Mutations in a nanobody designed against a Vibrio parahaemolyticus cupin domain-containing protein

The target is a cupin domain-containing protein from Vibrio parahaemolyticus.

Target sequence: MLNMDFSQRVVIETGSQNWVASPSQGVWRKPLEREAKESGHVTSVVKYEAGSRFSPHFHPYGEEIFVLSGEFRDELGIYPTHTWLRSPHMSEHFPFVEEETVIWVKTGHFRSEVEWKCETLRT

Starting nanobody, numbered sequentially: QVQLQESGGGLVQAGGSLRLSCAASGNTFGIGSMGWYRQAPGKEREFVAGILLTNTMYADSVKGRFTISRDNAKNTVYLQMNSLKPEDTAVYYCAAYDRRVNLAYWGQGTQVTVSS

In silico complex, binder last:
């Protein structure tokens, strides 16, 4: 558990945090929030070294990304600095970068009934 | 459009087993990840298990008891539920993500009731 008491104000200057290596080569993290369970709530700053790629994966409770620097890419598009994107429950993507890229990411947080809605087209 | 149809729900005694199936039909070419969620009365819907290619993920509450598998030729995902407990009682929903249209699809749900 890291910073999961939402009754408490948290302020972190991420410039002073050390990068922590991810299991994926070339990927580094600064943890901000972490619920200690599978598909739990996680917020991090993530750095991708130039040329990094992730294995395909999916997000049971969705994903929210803001690009802080560089250019984030996946099979669906190209997202330059200061792009915000949000993906639904069960979403998947195959991220990669050409240049060093830093993002803010939150996963595991879309849990209310409002967030479960999915509009199905009638045909 | 993609349609998801669950089957295999029912009433079972604690300690028993059930196998849920979810068949995807329609324009399924873009379907990638598939999985199961459940919702008990008065509770929020929660993730149970998911599969993308050979990668699987389970909620901690079901790990070691439930197994997800997929038949890609049939676009069908299965949930083998063993050692069932009364707290597993819920409506189980199939979900699938279509990456071509960036949409999640949901089934109508199948009731699982575990009696003590």
């Amino acid at each position: 558990m890291l910073n999961m008491d939402f009754s408490q104000r948290v302020v972190i200057e991420t410039g002073s945090q050390n990068w922590v290596a991810s299991p994926s080569q070339g990927v580094w993290r600064k943890p901000l929030e972490r619920e200690a369970k599978e598909s739990g709530h996680v917020t991090s700053v993530v750095k991708y070294e130039a040329g990094s790629r992730f294995s395909p994966h999916f997000h049971p409770y969705g994903e929210e990304i803001f690009v802080l620097s560089g250019e984030f890419r996946d099979e669906l598009g190209i997202y330059p600095t200061h792009t915000w994107l949000r993906s639904p429950h069960m979403s998947e993507h195959f991220p990669f970068v050409e240049e060093e890229t830093v993002i803010w990411v939150k996963t595991g947080h879309f849990r209310s009934e409002v967030e479960w809605k999915c509009e199905t087209l009638r045909t | 459009q993609v349609q998801l149809q669950e089957s295999g729900g029912g009433l079972v005694q604690a300690g028993g087993s059930l196998r849920l199936s979810c068949a995807a039909s329609g324009n399924t070419f873009g379907i990638g990840s598939m999985g199961w969620y459940r919702q008990a009365p008065g509770k929020e819907r929660e993730f149970v298990a998911g599969i993308l290619l050979t990668n699987t993920m389970y909620a901690d509450s079901v790990k070691g008891r439930f197994t997800i598998s997929r038949d890609n030729a049939k676009n069908t995902v299965y949930l083998q539920m063993n050692s069932l407990k009364p707290e597993d009682t819920a409506v189980y929903y199939c979900a699938a993500y279509d990456r071509r249209v960036n949409l999640a699809y949901w089934g109508q749900g199948t009731q699982v009731t575990v009696s003590s």

All structures and binding outcomes are computed predictions, with no experiment behind them.

Trial 1 introduces Ile51Val, Leu52Met, Met57Leu and Ala104Thr into the starting binder, and predicted affinity improves. Where alanine only grazed the target, Thr104 rests against target Pro88 and hydrogen bonds to the His89 backbone. Binder positions 52 and 57 lose some contacts but keep target Phe58. The new bond may help, although no mutation is isolated. This variant becomes the incumbent, the design on which the next trials build.

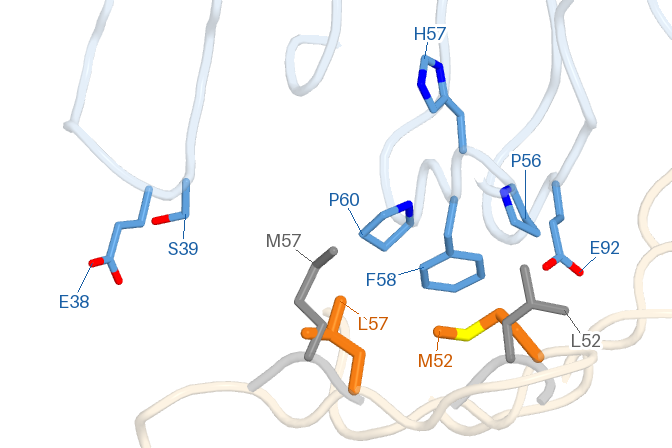
Leu52Met and Met57Leu near target Phe58, Pro60 and Glu92, with old side chains gray, new ones orange and target residues blue. Throughout, dashed lines are the polar contacts of just the one model drawn; the description keeps to bonds found in a majority of the models.

Trial 2, Leu103Tyr with Thr104Arg, amounts to a large predicted setback. The variant cannot be placed reliably on the target. Two larger neighboring side chains may crowd target Pro88 and His89, where the compact threonine fitted.

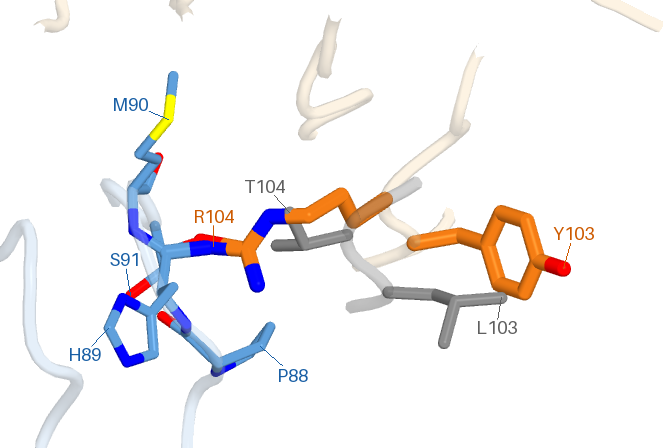
Thr104Arg and Leu103Tyr beside target Pro88, His89 and Met90.

The trial 3 variant, Leu53Phe with Tyr97Arg, is expected to bind far less tightly than the incumbent. Binder Leu53 lay against target Phe94, while Tyr97, in the CDR3 loop, covered target Pro88, Met90, Ser91 and Glu92. No dependable complex emerges, but a flexible, charged arginine is plausibly a poor substitute for that broad ring.

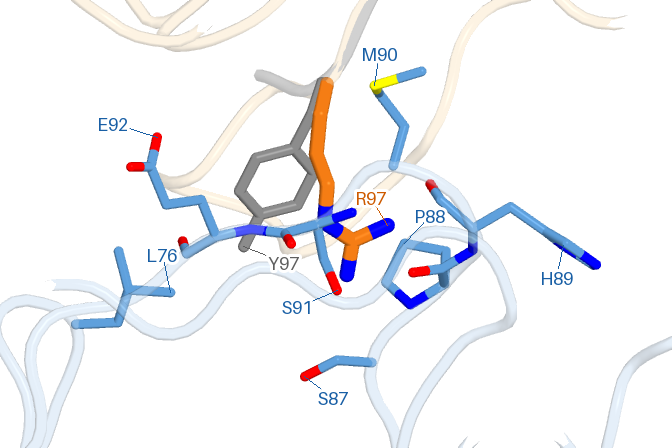
Tyr97Arg, superimposed on the earlier design's pose, near target Pro88, Met90 and Glu92.

In trial 4, Asn55Thr and Leu103Arg have a favorable effect on predicted binding. Binder Thr55 brushes target Phe58, and position 103 trades a glancing contact with target Pro88 for equally light ones with Glu119 and Thr120. Binder Tyr37 and Arg45 regain packing on target Trp116, while binder Leu53 leaves target Phe94. Positive charge near the glutamate may contribute, though these contacts are thin evidence. Both mutations are carried forward.

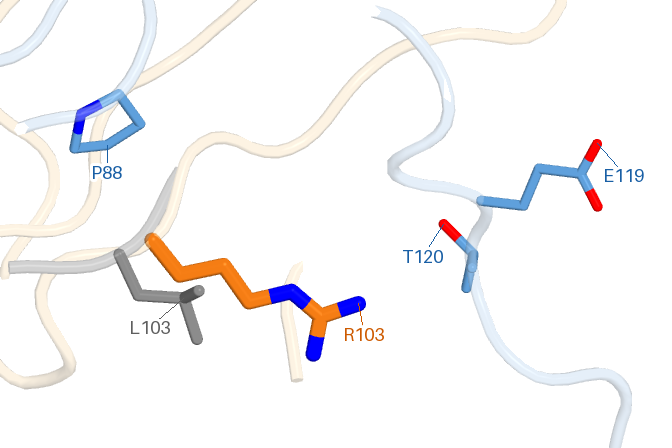
Leu103Arg with target Pro88, Glu119 and Thr120.

Trial 5 combines Val51Phe and Tyr97Arg, and predicted affinity is severely compromised. Binder Val51 had only marginal contact with target Phe58, and the variant's placement is uncertain. Arg97 has now fared badly with different partners, which suggests that losing the tyrosine is the shared problem.

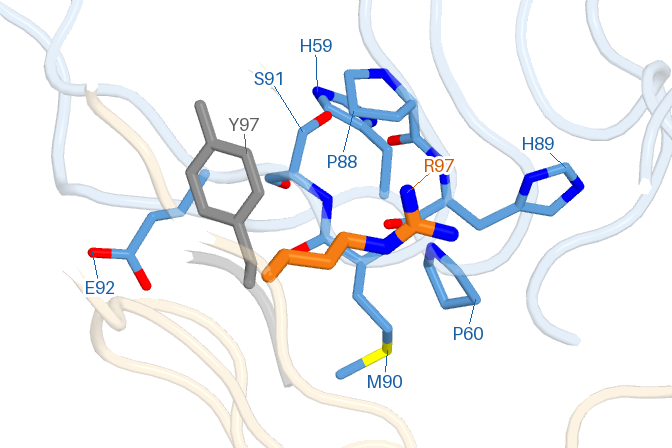
Tyr97Arg, overlaid on the earlier design's pose, with target Pro60, Pro88, Met90 and Glu92.

Trial 6, Tyr58Lys with Tyr97Ser, is a predicted setback. Of the target residues beneath binder Tyr97, serine reaches only Met90, and position 58 loses its faint contact with target Glu38. The backbone hydrogen bond from binder Ser33 to target Glu92 gives way to a side-chain bond. Serine is probably too small to cover the surface beside position 97.

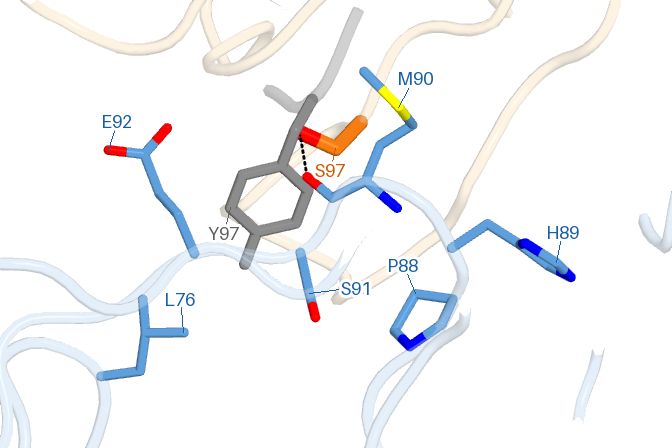
Tyr97Ser facing target Pro88, Met90, Ser91 and Glu92.

The trial 7 variant, carrying Ser33Thr, Gly50Glu, Arg99Tyr and Arg103Gln, is predicted to bind much more weakly than the incumbent. Its binding geometry is unresolved. Tyrosine cannot reproduce the salt bridge from binder Arg99 to target Glu92, and Glu50 would bring charge close to the target's nonpolar Phe58 and Met90. Either could matter, as could extra bulk at binder Ser33, which hydrogen bonded to target Met90 and Glu92.

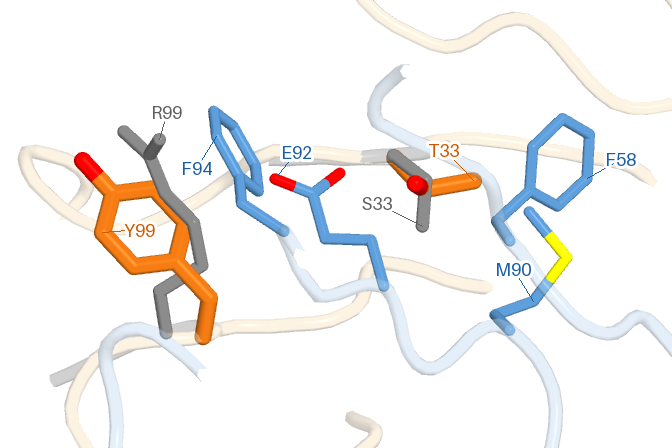
Arg99Tyr and Ser33Thr, placed in the earlier design's pose, near target Phe58, Met90 and Glu92.

In trial 8, the computed effect of Phe29Ala and Leu53Arg on binding is favorable. Binder position 29, in CDR1, has no lasting target contact before or after. In CDR2, Arg53 reaches target Phe94, which the incumbent's leucine did not. Arginine is long and its cationic end suits aromatic rings, a possible explanation, although an indirect contribution from Ala29 cannot be excluded. Both mutations join the incumbent.

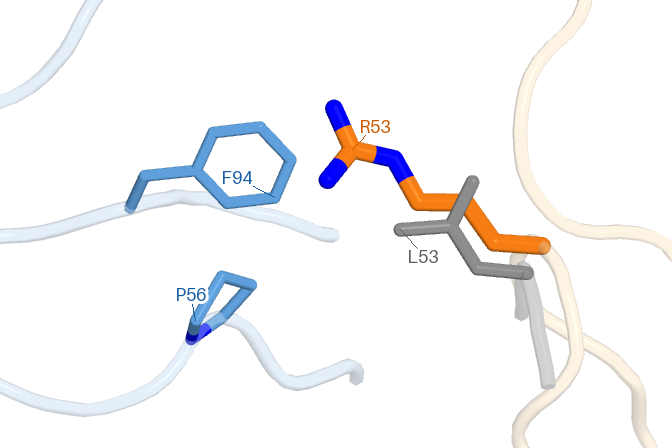
Leu53Arg beside target Pro56 and Phe94.

Trial 9 pairs Tyr97Glu with Arg103Lys, and predicted affinity falls sharply. Binder Glu97 keeps target Met90 and Ser91 but loses Pro88 and Glu92, while binder Lys103 merely skims target Glu119. Binder Ser33 also loses its packing and hydrogen bonds. A carboxylate near target Glu92 may be repelled and unsettle the neighboring contacts.

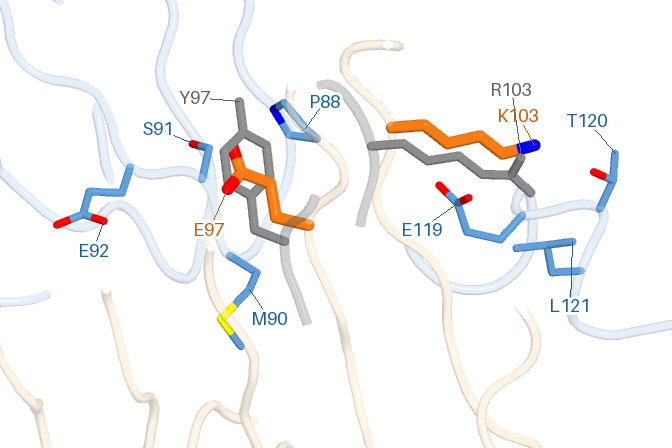
Tyr97Glu and Arg103Lys with target Met90, Glu92 and Glu119.

Trial 10, Tyr58His with Tyr97His, is a step back in predicted binding. Binder position 58 still grazes target Glu38. His97 retains target Met90, Ser91 and Glu92 and adds a hydrogen bond to the Glu92 backbone, but misses Pro88. The smaller ring appears to replace tyrosine only in part, and new hydrogen bonds do not rescue the variant.

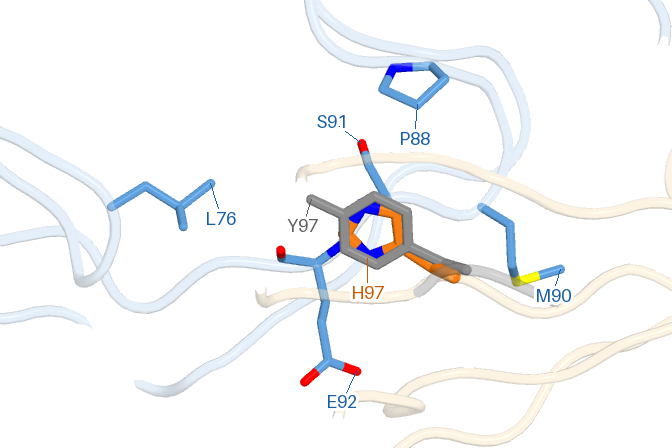
Tyr97His among target Pro88, Met90, Ser91 and Glu92.

With Ser33Phe, Gly35Tyr, Arg53Leu and Tyr58Leu, the trial 11 variant is expected to bind far more weakly than the incumbent. No trustworthy arrangement is obtained. Binder Ser33 and Gly35 both sat near target Met90, where aromatic replacements may lack room, and the arginine that met target Phe94 is also gone.

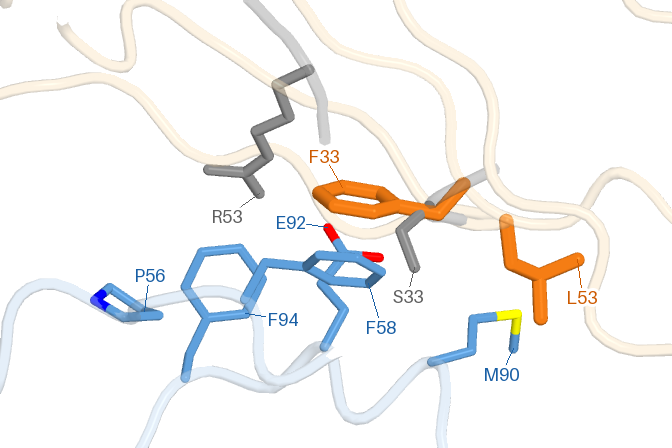
Ser33Phe and Arg53Leu near target Phe58, Met90, Glu92 and Phe94.

In trial 12, Arg99His and Arg103Ile are strongly unfavorable for predicted binding. Binder His99 loses the salt bridge to target Glu92 and only brushes Leu76, and binder Ser33 loses its backbone bond to that glutamate. Position 103 has no persistent contact in either form. The shorter, mostly neutral histidine is a plausible cause, though it is not tested alone.

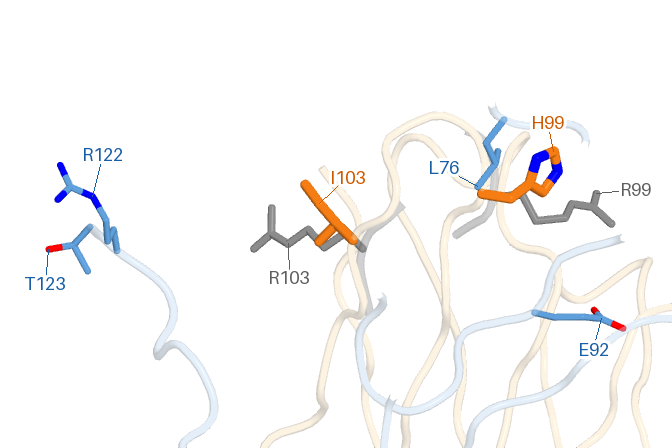
Arg99His and Arg103Ile with target Leu76, Glu92 and Arg122.

Trial 13 introduces Leu57Tyr and Arg103Lys, and modelled affinity declines. In the incumbent, Leu57 lies against target Glu38, Phe58 and Pro60, whereas tyrosine keeps only Phe58. Binder Asp60 loses its bond to the target Glu38 backbone, and binder Lys103 scarcely reaches target Pro88. The rigid ring may fit this patch less well than leucine.

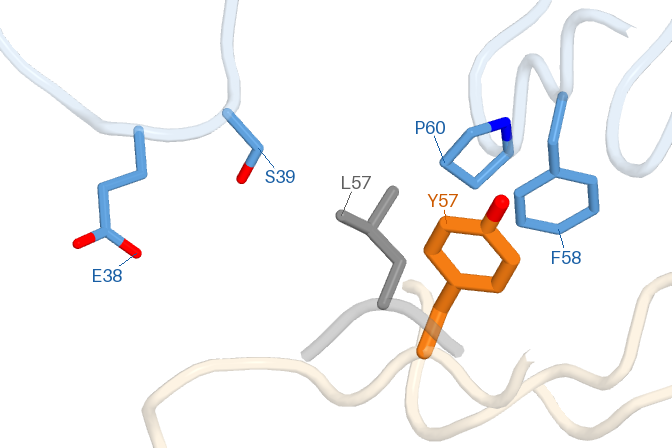
Leu57Tyr beside target Glu38, Phe58 and Pro60.

Trial 14, Gly32Ser with Arg103His, represents a major predicted setback. Binder position 32 skims target Glu92 as before, and His103 lightly meets target Pro88. Elsewhere, binder Ser33 loses its backbone bond to target Glu92, and binder Met52 leaves target Pro56 and His57. The contacts at the mutated sites do not explain so large a decline.

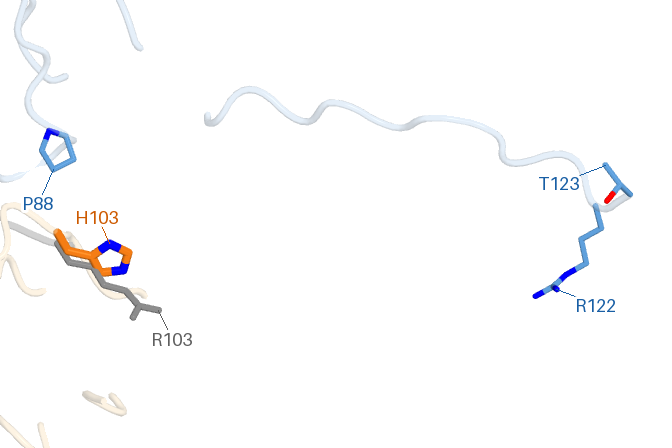
Arg103His with target Pro88, Arg122 and Thr123.

The trial 15 variant, bearing Ser33Asn, Arg53Ser, Leu57Phe and Tyr58Gly, is predicted to bind much less tightly than the incumbent. Binder Asn33 packs against and hydrogen bonds with target Met90 and Glu92. However, Ser53 gives up target Phe94, Phe57 retains only target Phe58, and binder Met52 loses target His57 and Phe58. The erosion of CDR2 packing probably outweighs anything asparagine adds.

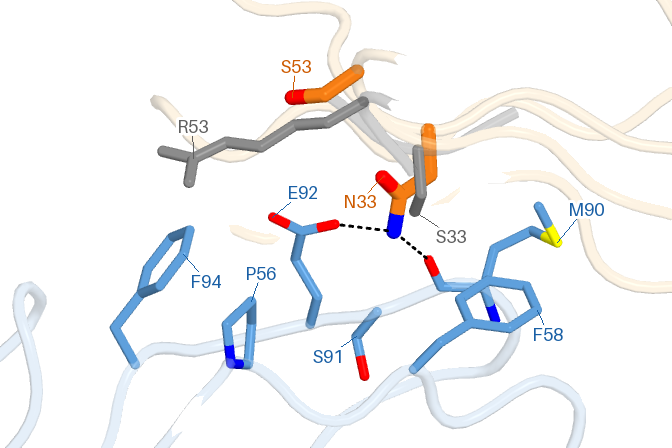
Ser33Asn and Arg53Ser near target Phe58, Met90, Glu92 and Phe94.

In trial 16, Val51Ala and Thr104Asn have an unfavorable effect on computed binding. Binder Asn104 preserves both the packing on target Pro88 and the bond to the His89 backbone, while Ala51 loses a light touch on target Phe58. Binder Ser33, Phe47 and Met52 each shed a contact, so the cost may be indirect.

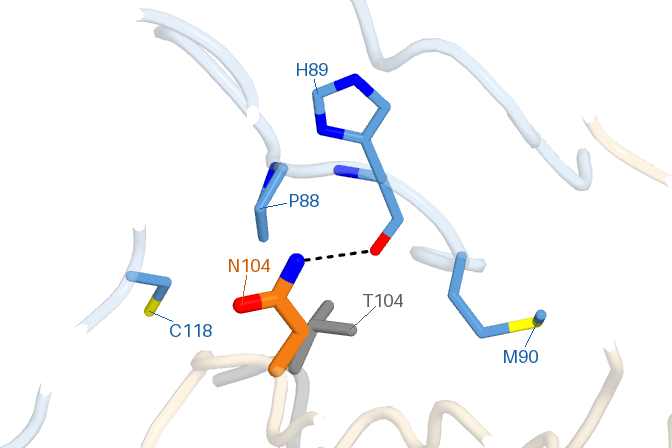
Thr104Asn beside target Pro88, His89 and Cys118.

Trial 17 combines Met52Arg, Leu57Tyr, Tyr58His and Tyr97Ser, and predicted affinity is greatly reduced. The complex is too uncertain for new contacts to be assigned. Binder Met52 had spanned target Pro56, His57, Phe58 and Glu92, and replacing it along with Leu57 and Tyr97 probably disturbs CDR2 and CDR3 packing together.

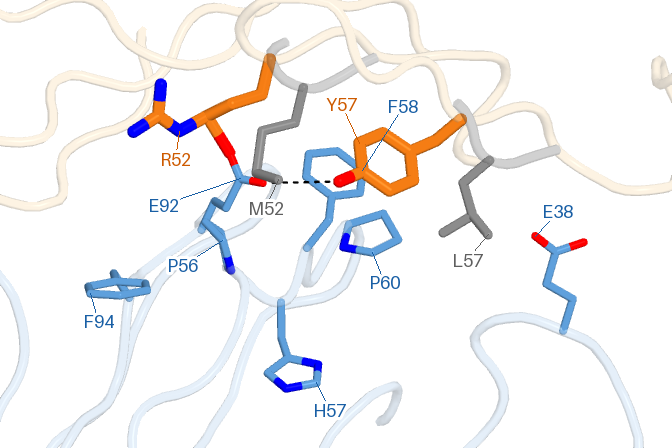
Met52Arg and Leu57Tyr near target Pro56, His57, Phe58 and Pro60.

The best design is the trial 8 variant, which carries Phe29Ala, Ile51Val, Leu52Met, Leu53Arg, Asn55Thr, Met57Leu, Leu103Arg and Ala104Thr. Its predicted binding is far better than that of the starting nanobody, with moderate confidence in the modelled interface.

Final sequence: QVQLQESGGGLVQAGGSLRLSCAASGNTAGIGSMGWYRQAPGKEREFVAGVMRTTTLYADSVKGRFTISRDNAKNTVYLQMNSLKPEDTAVYYCAAYDRRVNRTYWGQGTQVTVSS

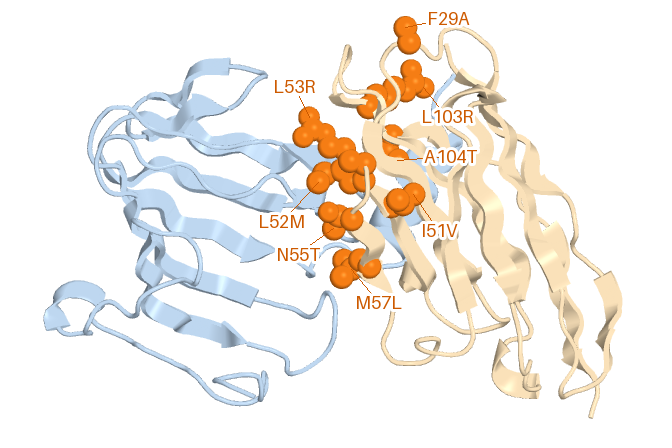
The final complex, with the target pale blue, the binder pale orange and side chains that differ from the start as orange spheres.

The predictions favor a binder that covers target Phe58, Pro60 and the stretch from Pro88 to Glu92. On the binder, this calls for a broad tyrosine ring at 97, a small hydrogen-bonding serine at 33 and an arginine at 99 to pair with target Glu92. Around them, the preferred combination has nonaromatic hydrophobic side chains at 52 and 57, arginine at 53 against target Phe94, and threonine at 104 beside target Pro88 and His89. Every variant replacing binder Arg103 fares worse, although that residue has no stable contact in the final model.

The binder framework, never mutated here, also carries much of the interface. Tyr37 and Phe47 cover target Pro60 and Met90, Arg45 and Trp106 meet target Trp116, and Gln39 and Lys63 engage target Glu113 and Glu38, respectively.

The predictions disfavor smaller or charged residues at binder position 97, loss of the positive charge at 99, aromatic rings at 57, and added bulk at 33, 35, 50 or 104. Because every trial changes at least two residues, these preferences remain inferences from combinations, best supported where a position recurs with different partners, as 97 does.